Biochemist: The target is a chitin-binding type-2 domain-containing protein from Neoptera, possibly just one domain of it.

Its sequence is: MTSTRWTILTFGIFAILYFKWTVSQDAVDYPTYNTVPKGLSFTCASRPPGYYADPQAQCQVWHWCLPTGAMYSFLCPNGTVFNQQFRVCDWWFNVDCPASPDYYKVNDDLYKDQKGNYI

The starting binder, a nanobody, is: QLQLVESGGGLVQAGGSLRLSCTASGSTFNMGWFRQGPGKEREFVAYITGSSGAIYYADSVKGRFTISRDNAKNTLYLQMNSLKSEDTAVYYCAAVASLDSPDIVWGKGTRVTVSS

Predicted starting complex, target first:
């Protein structure tokens, strides 16, 4: 009379837990986003135009701040994160993600001509 | 050229402990440990970043292994506790030499054998 529903719920919960365990076994402890997550606090306001790693998304997300102030956001392929110093997606081992804001200054000259004027 | 030398490998019974060391011949940035078991591909174990000191572990070693580094001695450590037969592998130290050269330098490895 009441046993069938319990069996289904119990198996479902265990299946979810086992699936997560088997997928994440021996995996790198970096996120694997499928899309740019919502609710990131990064903004282009008060920043020079350029390319910016997002440490809140473990640097798998990076942002393109245009000279107009518009922003576009991108994902690095799984197993890579944005290397702020070289402004490329790079193997996560090469990147110190929490230190990325210390390298944001690499953008200061990106949208300047050879005379130092903003384009 | 940066050189990495691992030590501390050996034979240990399951449930035992070992401490691996990796001494670098010069300054390093990010450093970590990888391992290669018999008939397996090289896999990530643990990693510590150069500036922020952020620490990352493979899920299979979380809670059992502890990575640390002593910058004054240019030495990376891996404390391995509660060892299992699955931990049997050659353990490799890896490092990024500097921010200007993101290429990874590898040590020759140190063998760890966990007997049951």
């Amino acid at each position: 009379m009441t046993s069938t529903r319990w069996t289904i719920l119990t198996f479902g919960i265990f299946a979810i837990l086992y699936f997560k365990w088997t997928v994440s076994q021996d995996a790198v402890d970096y996120p694997t986003y499928n899309t740019v997550p919502k609710g990131l606090s990064f903004t282009c306001a008060s920043r020079p135009p350029g390319y910016y790693a997002d440490p809140q998304a473990q640097c798998q997300v990076w942002h393109w701040c245009l000279p107009t102030g518009a922003m576009y956001s991108f994902l690095c392929p799984n197993g890579t994160v944005f290397n702020q110093q070289f402004r490329v997606c790079d193997w996560w081992f090469n990147v110190d993600c929490p230190a990325s804001p210390d390298y944001y200054k690499v953008n200061d000259d990106l949208y300047k001509d050879q005379k130092g004027n903003y384009i | 050229q940066l050189q990495l030398v691992e030590s501390g490998g050996g034979l240990v019974q399951a449930g035992g402990s070992l401490r691996l060391s990796c001494t670098a011949s010069g300054s390093t940035f990010n450093m970590g440990w990888f391992r290669q078991g018999p008939g397996k591909e090289r896999e990530f174990v643990a990693y510590i970043t150069g500036s922020s000191g952020a620490i990352y572990y493979a899920d299979s070693v979380k809670g059992r292994f502890t990575i640390s580094r002593d910058n004054a001695k240019n030495t990376l450590y891996l404390q391995m506790n509660s060892l299992k037969s699955e931990d049997t592998a050659v353990y490799y130290c890896a490092a990024v030499a500097s921010l200007d050269s993101p290429d990874i330098v590898w040590g020759k490895g140190t063998r760890v054998t966990v007997s049951s």

Where does it sit?

Structural biologist: On a site centred on target Trp91, Trp92 and Phe93, running on to Asp96. Numbering is sequential along each chain, with no antibody scheme. All structures and binding effects here are computed, not measured.

Biochemist: Take binder replacements Phe29Trp and Pro102Arg together. Phe29 rests against target Asp96, and Pro102 against target Asn94. Worth it?

Structural biologist: Probably, yes. A large gain in binding is predicted, and this becomes the working design. Trp29 spans target Asn94, Val95 and Asp96, while Arg102 meets target Phe86 and forms a salt bridge with Asp90. Binder Ser51 adds a hydrogen bond to target Tyr103. The broader ring and the charge pair may both help.

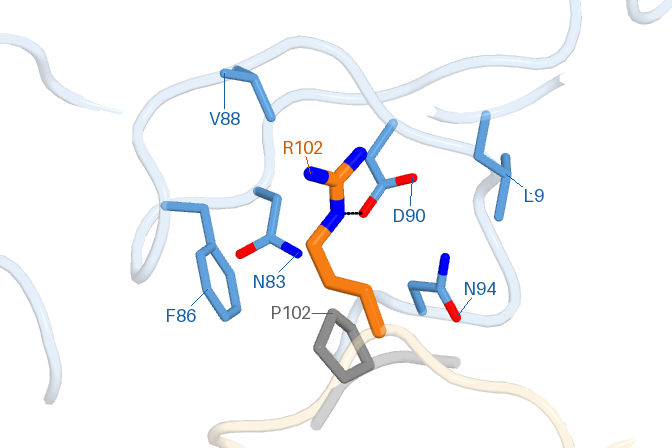
Pro102Arg near target Phe86, Asp90 and Asn94, with the old binder overlaid on the new pose: old side chain gray, new orange, target residues blue. The close-ups each come from a single predicted structure, whose polar contacts are dashed; the text goes by what most predictions agree on, which may be fewer bonds.

Biochemist: Binder Thr49 touches and hydrogen-bonds to target Asp96. What does Thr49Ser do to affinity?

Structural biologist: Lowers it sharply, in the prediction. Serine keeps both contacts, but the pose shifts: binder Trp29 leaves target Asn94 and Val95, and binder Asn30 loses its bond to Val95. Threonine's methyl may steady this region.

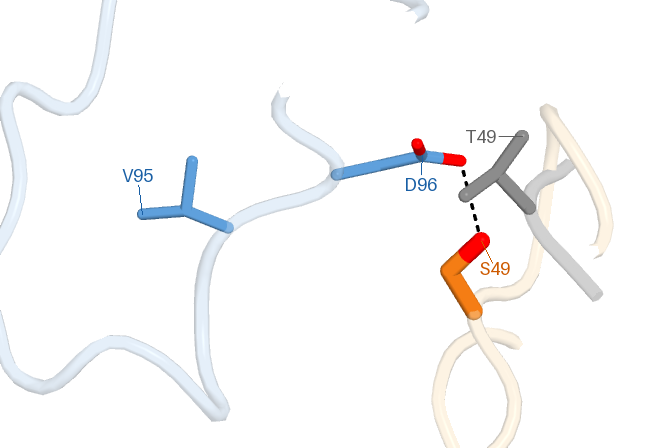
Thr49Ser beside target Val95 and Asp96.

Biochemist: Binder Asn30 hydrogen-bonds to the backbone of target Phe93 and Val95. With Asn30Gly, is binding predicted to drop?

Structural biologist: Yes, steeply, and no reliable pose emerges. Glycine has no side chain to make those bonds, which probably anchor the loop.

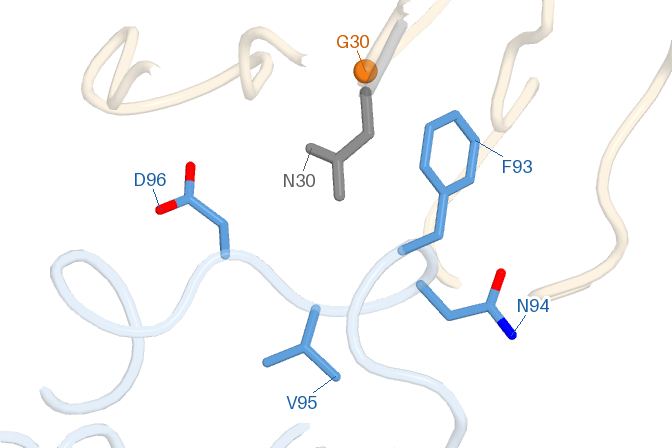
Asn30Gly overlaid on the earlier pose, near target Phe93 and Val95.

Biochemist: Binder Leu99 lies against target Gln85 and Tyr103. Does Leu99Ile strengthen binding?

Structural biologist: No, predicted binding roughly matches the working design's, so leucine stays. Isoleucine touches the same pair, suggesting either hydrophobic shape fits.

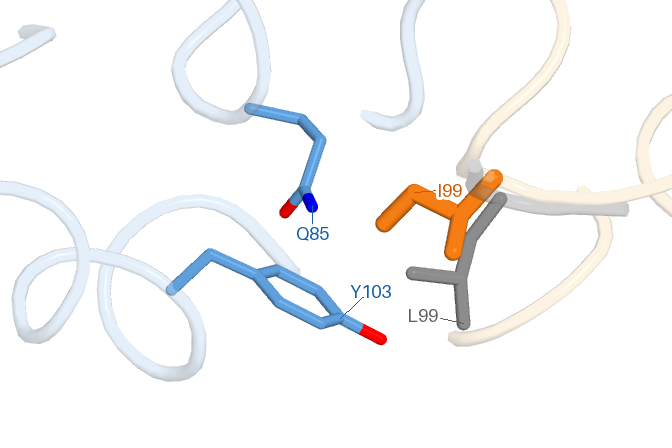
Leu99Ile with target Gln85 and Tyr103.

Biochemist: Pair Thr49Ser, at the target Asp96 contact, with Val96Lys, where the binder's valine touches target Phe93. Does that raise, lower or preserve binding?

Structural biologist: It is predicted to lower it greatly, with no dependable placement. Burying a charge against an aromatic ring could be costly, but Thr49Ser already hurts alone, so lysine's share is unknown.

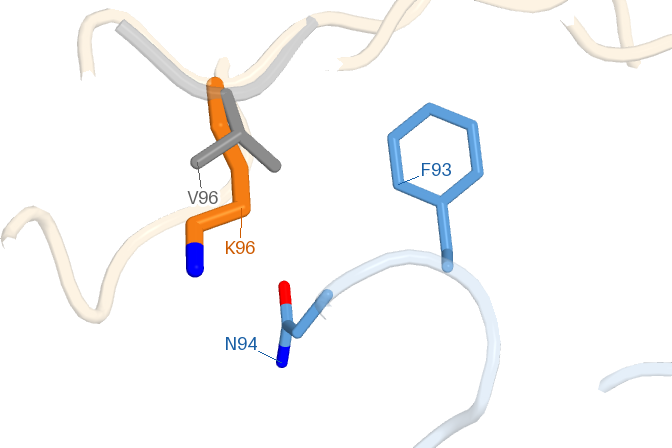
Val96Lys overlaid on the earlier pose, near target Phe93 and Asn94.

Biochemist: Binder Arg102 contacts target Phe86 and Asp90. Is Arg102Pro worth making?

Structural biologist: Probably not; binding is predicted to fall. Proline touches target Phe86 and Asn94, but the salt bridge goes, as does binder Ser51's bond to target Tyr103. Arginine therefore seems to contribute in its own right, probably through its charge.

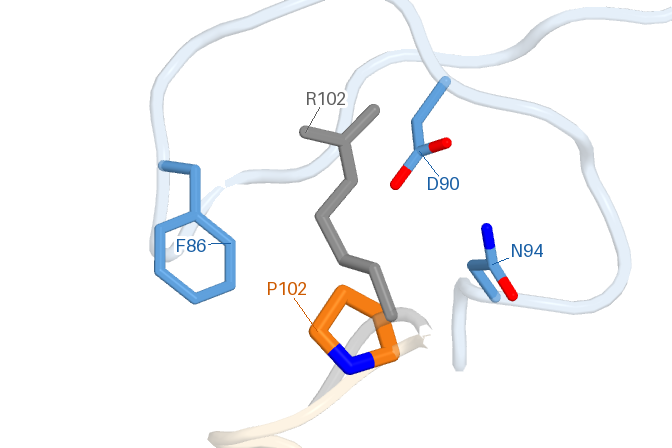
Arg102Pro near target Phe86, Asp90 and Asn94, with the old binder overlaid on the new pose.

Biochemist: Binder Trp29 covers target Asn94, Val95 and Asp96. Tell me what Trp29Gln does to affinity.

Structural biologist: Predicted affinity falls a long way. Glutamine finds no stable contact, and binder Ser51 again loses target Tyr103, although contacts appear elsewhere. A flexible polar side chain apparently cannot substitute for the broad ring.

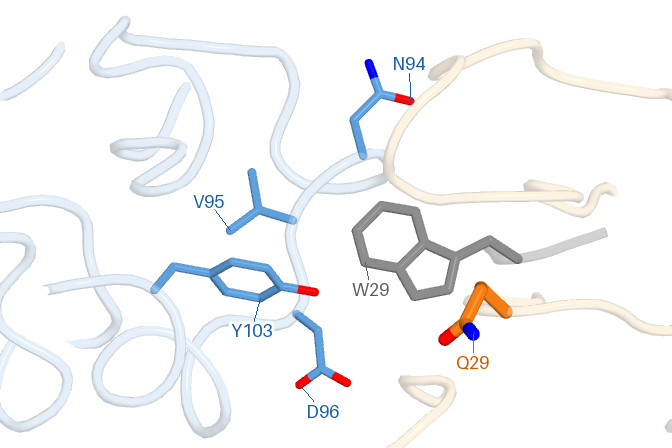
Trp29Gln with target Asn94, Val95, Asp96 and Tyr103.

Biochemist: Binder Ser52 hydrogen-bonds to target Asp96 through both backbone and side chain. Assuming Ser52His, is binding predicted to drop?

Structural biologist: Yes, substantially. Histidine keeps the backbone bond, touches target Pro98 and Ala99, and bonds to Asp102 and the Pro98 backbone. Yet the side-chain bond to Asp96 is gone. A small hydroxyl at that carboxylate seems worth more than those additions.

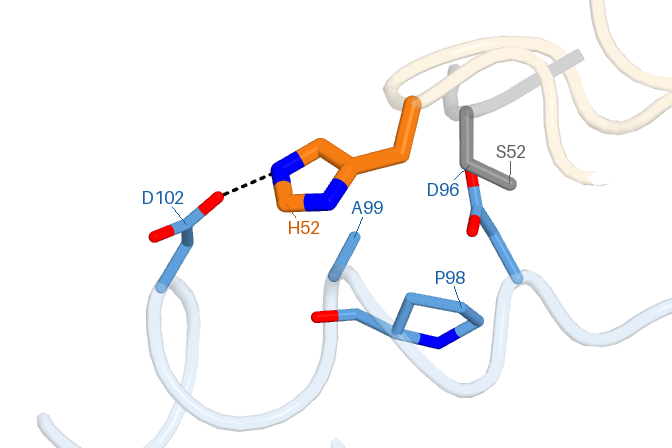
Ser52His with target Asp96, Pro98, Ala99 and Asp102.

Biochemist: Binder Thr49 and the Ser51 backbone both bond to target Asp96, and Ser51 also to target Tyr103. Does Thr49Gly with Ser51Tyr give stronger binding?

Structural biologist: No, modelled binding is much weaker. Glycine hardly reaches Asp96. Tyrosine keeps the backbone bond but trades Tyr103 for contact with target Ala99 and Asp102. Binder Trp29 and Asn30 lose the same contacts as with Thr49Ser, which may implicate position 49, though neither replacement is isolated.

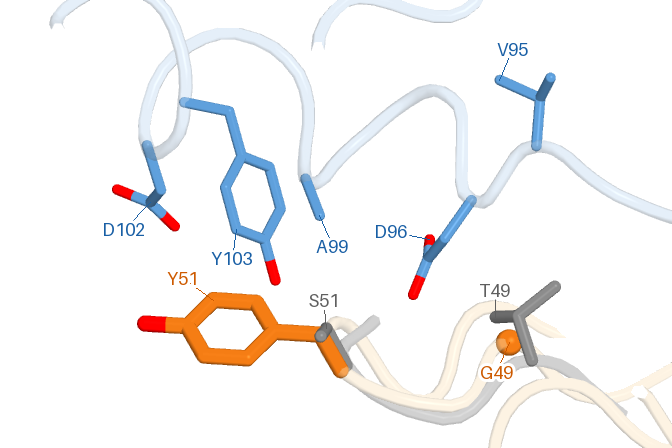
Thr49Gly and Ser51Tyr near target Asp96, Ala99, Asp102 and Tyr103.

Biochemist: Binder Asn30 holds the target backbone, and binder Ala95 grazes target Phe93. Does Asn30Arg with Ala95Gly raise, lower or preserve binding?

Structural biologist: A large loss is predicted, and the pose is uncertain. Arginine may be too long for asparagine's bonds, and glycine may loosen the binder; their effects can't be separated.

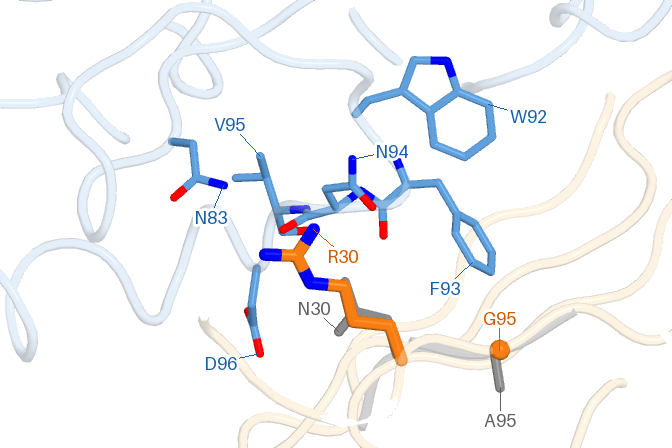
Asn30Arg and Ala95Gly overlaid on the earlier pose, near target Phe93 and Val95.

Biochemist: What about Ser51Lys with Ser52Lys, replacing the binder serines that bond to target Asp96? Worthwhile?

Structural biologist: Probably not; binding is expected to fall heavily, with no trustworthy pose. Lysines might seem suited to an acidic neighbour, but they probably cannot reproduce the serines' close hydrogen bonding.

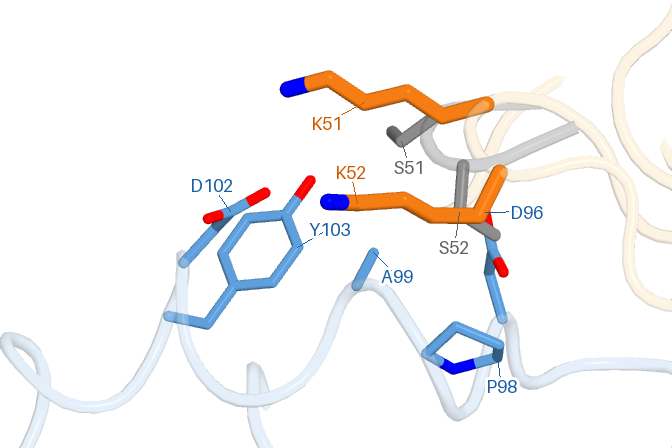
Ser51Lys and Ser52Lys near target Asp96, Asp102 and Tyr103.

Biochemist: Binder Gly32 and Ala95 only brush target Phe93. What does Gly32Glu with Ala95Met do to affinity?

Structural biologist: Computed affinity is far lower, and this design can't be placed reliably. Either larger side chain could crowd the space Phe93 occupies.

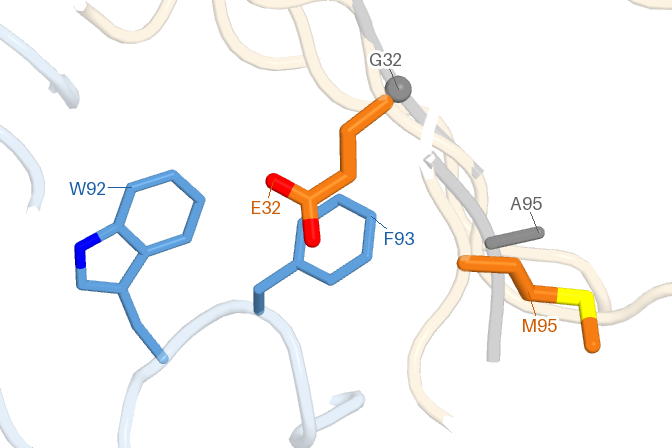
Gly32Glu and Ala95Met overlaid on the earlier pose, near target Trp92 and Phe93.

Biochemist: Binder Asp100 hydrogen-bonds to target Gln85. If Asp100Trp goes in, is binding predicted to drop?

Structural biologist: No, it's predicted to rise, and the replacement joins the working design. Tryptophan lies against target Gln85 and Val106, while the backbone of binder Leu99 now bonds to Gln85. The ring probably adds hydrophobic contact without leaving that glutamine unpaired.

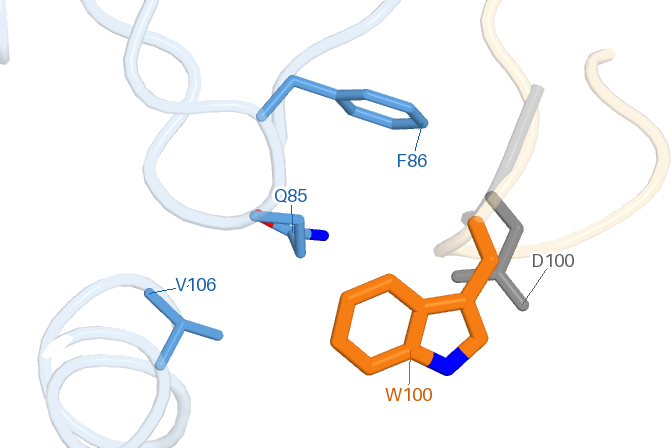
Asp100Trp with target Gln85, Phe86 and Val106.

Biochemist: In this working design, Ser52 bonds to target Asp96 and touches target Pro98. Does Ser52Trp bring stronger binding?

Structural biologist: No, far weaker binding is predicted, without a credible pose. As with histidine, added bulk and the missing hydroxyl are likely causes.

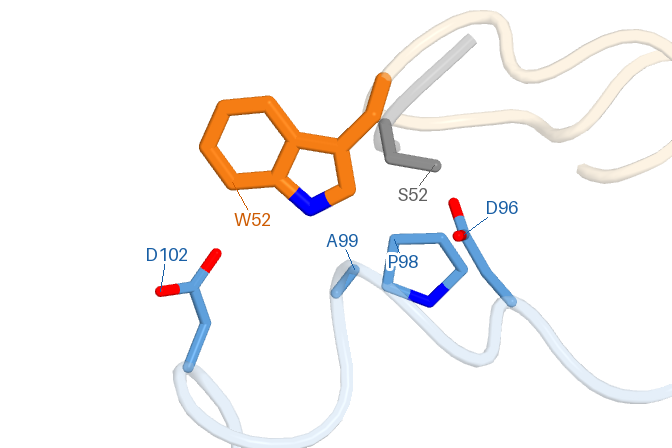
Ser52Trp overlaid on the earlier pose, near target Asp96 and Pro98.

Biochemist: Binder Ser51 still bonds to target Asp96 and Tyr103. Does Ser51His raise, lower or preserve binding?

Structural biologist: Lowers it, by prediction. Histidine keeps the backbone bond to Asp96, touches target Ala99 and bonds to Asp102 instead of Tyr103. Binder Trp29 also loses target Val95, so the larger residue may disturb neighbouring packing.

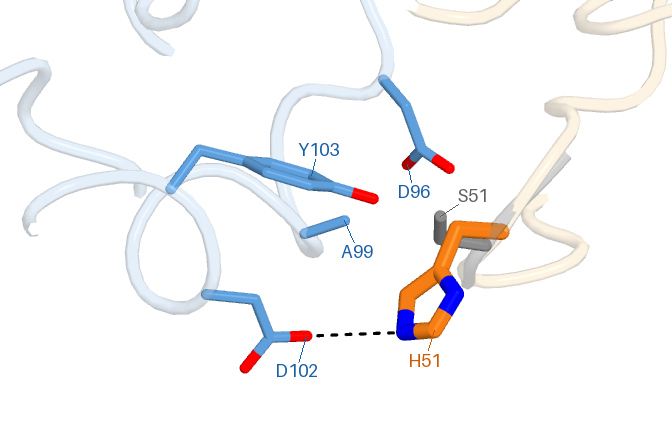
Ser51His with target Asp96, Ala99, Asp102 and Tyr103.

Biochemist: Binder Thr49 still touches and bonds to target Asp96. With Trp100 in the binder, is Thr49Ser worth it?

Structural biologist: Probably not; binding is predicted to fall. Serine retains its Asp96 contacts, but binder Trp29 loses target Val95, binder Tyr47 its bond to the target Trp92 backbone, and binder Ser51 its bond to target Tyr103. Again, the methyl seems to support its surroundings.

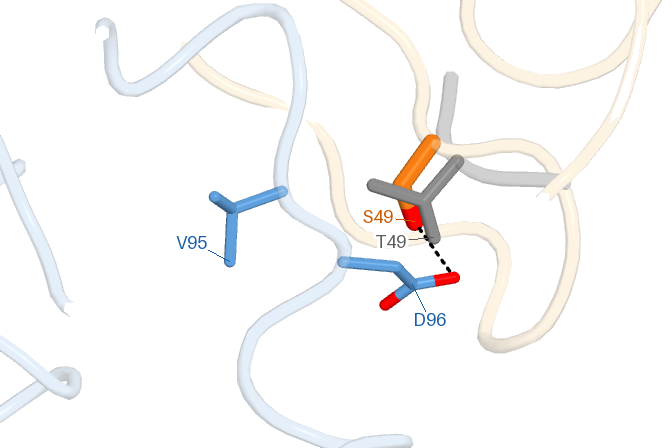
Thr49Ser near target Val95 and Asp96.

Biochemist: Which design comes out best overall?

Structural biologist: The one carrying Phe29Trp, Asp100Trp and Pro102Arg. It is predicted to bind far better than the start, with a confidently modelled interface.

Its sequence is: QLQLVESGGGLVQAGGSLRLSCTASGSTWNMGWFRQGPGKEREFVAYITGSSGAIYYADSVKGRFTISRDNAKNTLYLQMNSLKSEDTAVYYCAAVASLWSRDIVWGKGTRVTVSS

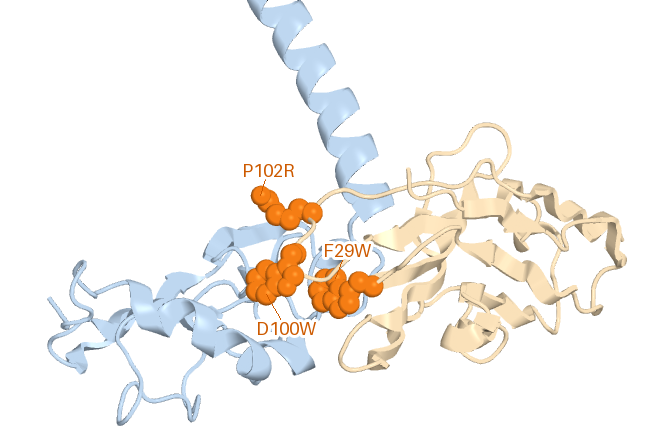
The final complex, with the target pale blue, the binder pale orange and side chains differing from the start as orange spheres.

Biochemist: So what does this target want from a binder?

Structural biologist: The predictions favor precise hydrogen bonds beside a hydrophobic core. Binder Phe34, Phe44, Tyr47, Ala94, Val96 and Ile104 cover target Trp91 through Phe93, although none is varied alone. Binder Asn30 holds the target backbone, while Thr49, with its methyl, and the small Ser51 and Ser52 surround target Asp96.

They also favor tryptophan at binder positions 29 and 100, and arginine at 102, opposite target Asp90. Binder position 99 accepts leucine or isoleucine. They argue against enlarging either serine, trimming Thr49, replacing Asn30 or giving up the ring at 29. Less certainly, since the evidence comes from paired replacements, they disfavor bulk or charge at binder positions 32, 95 and 96, next to target Phe93.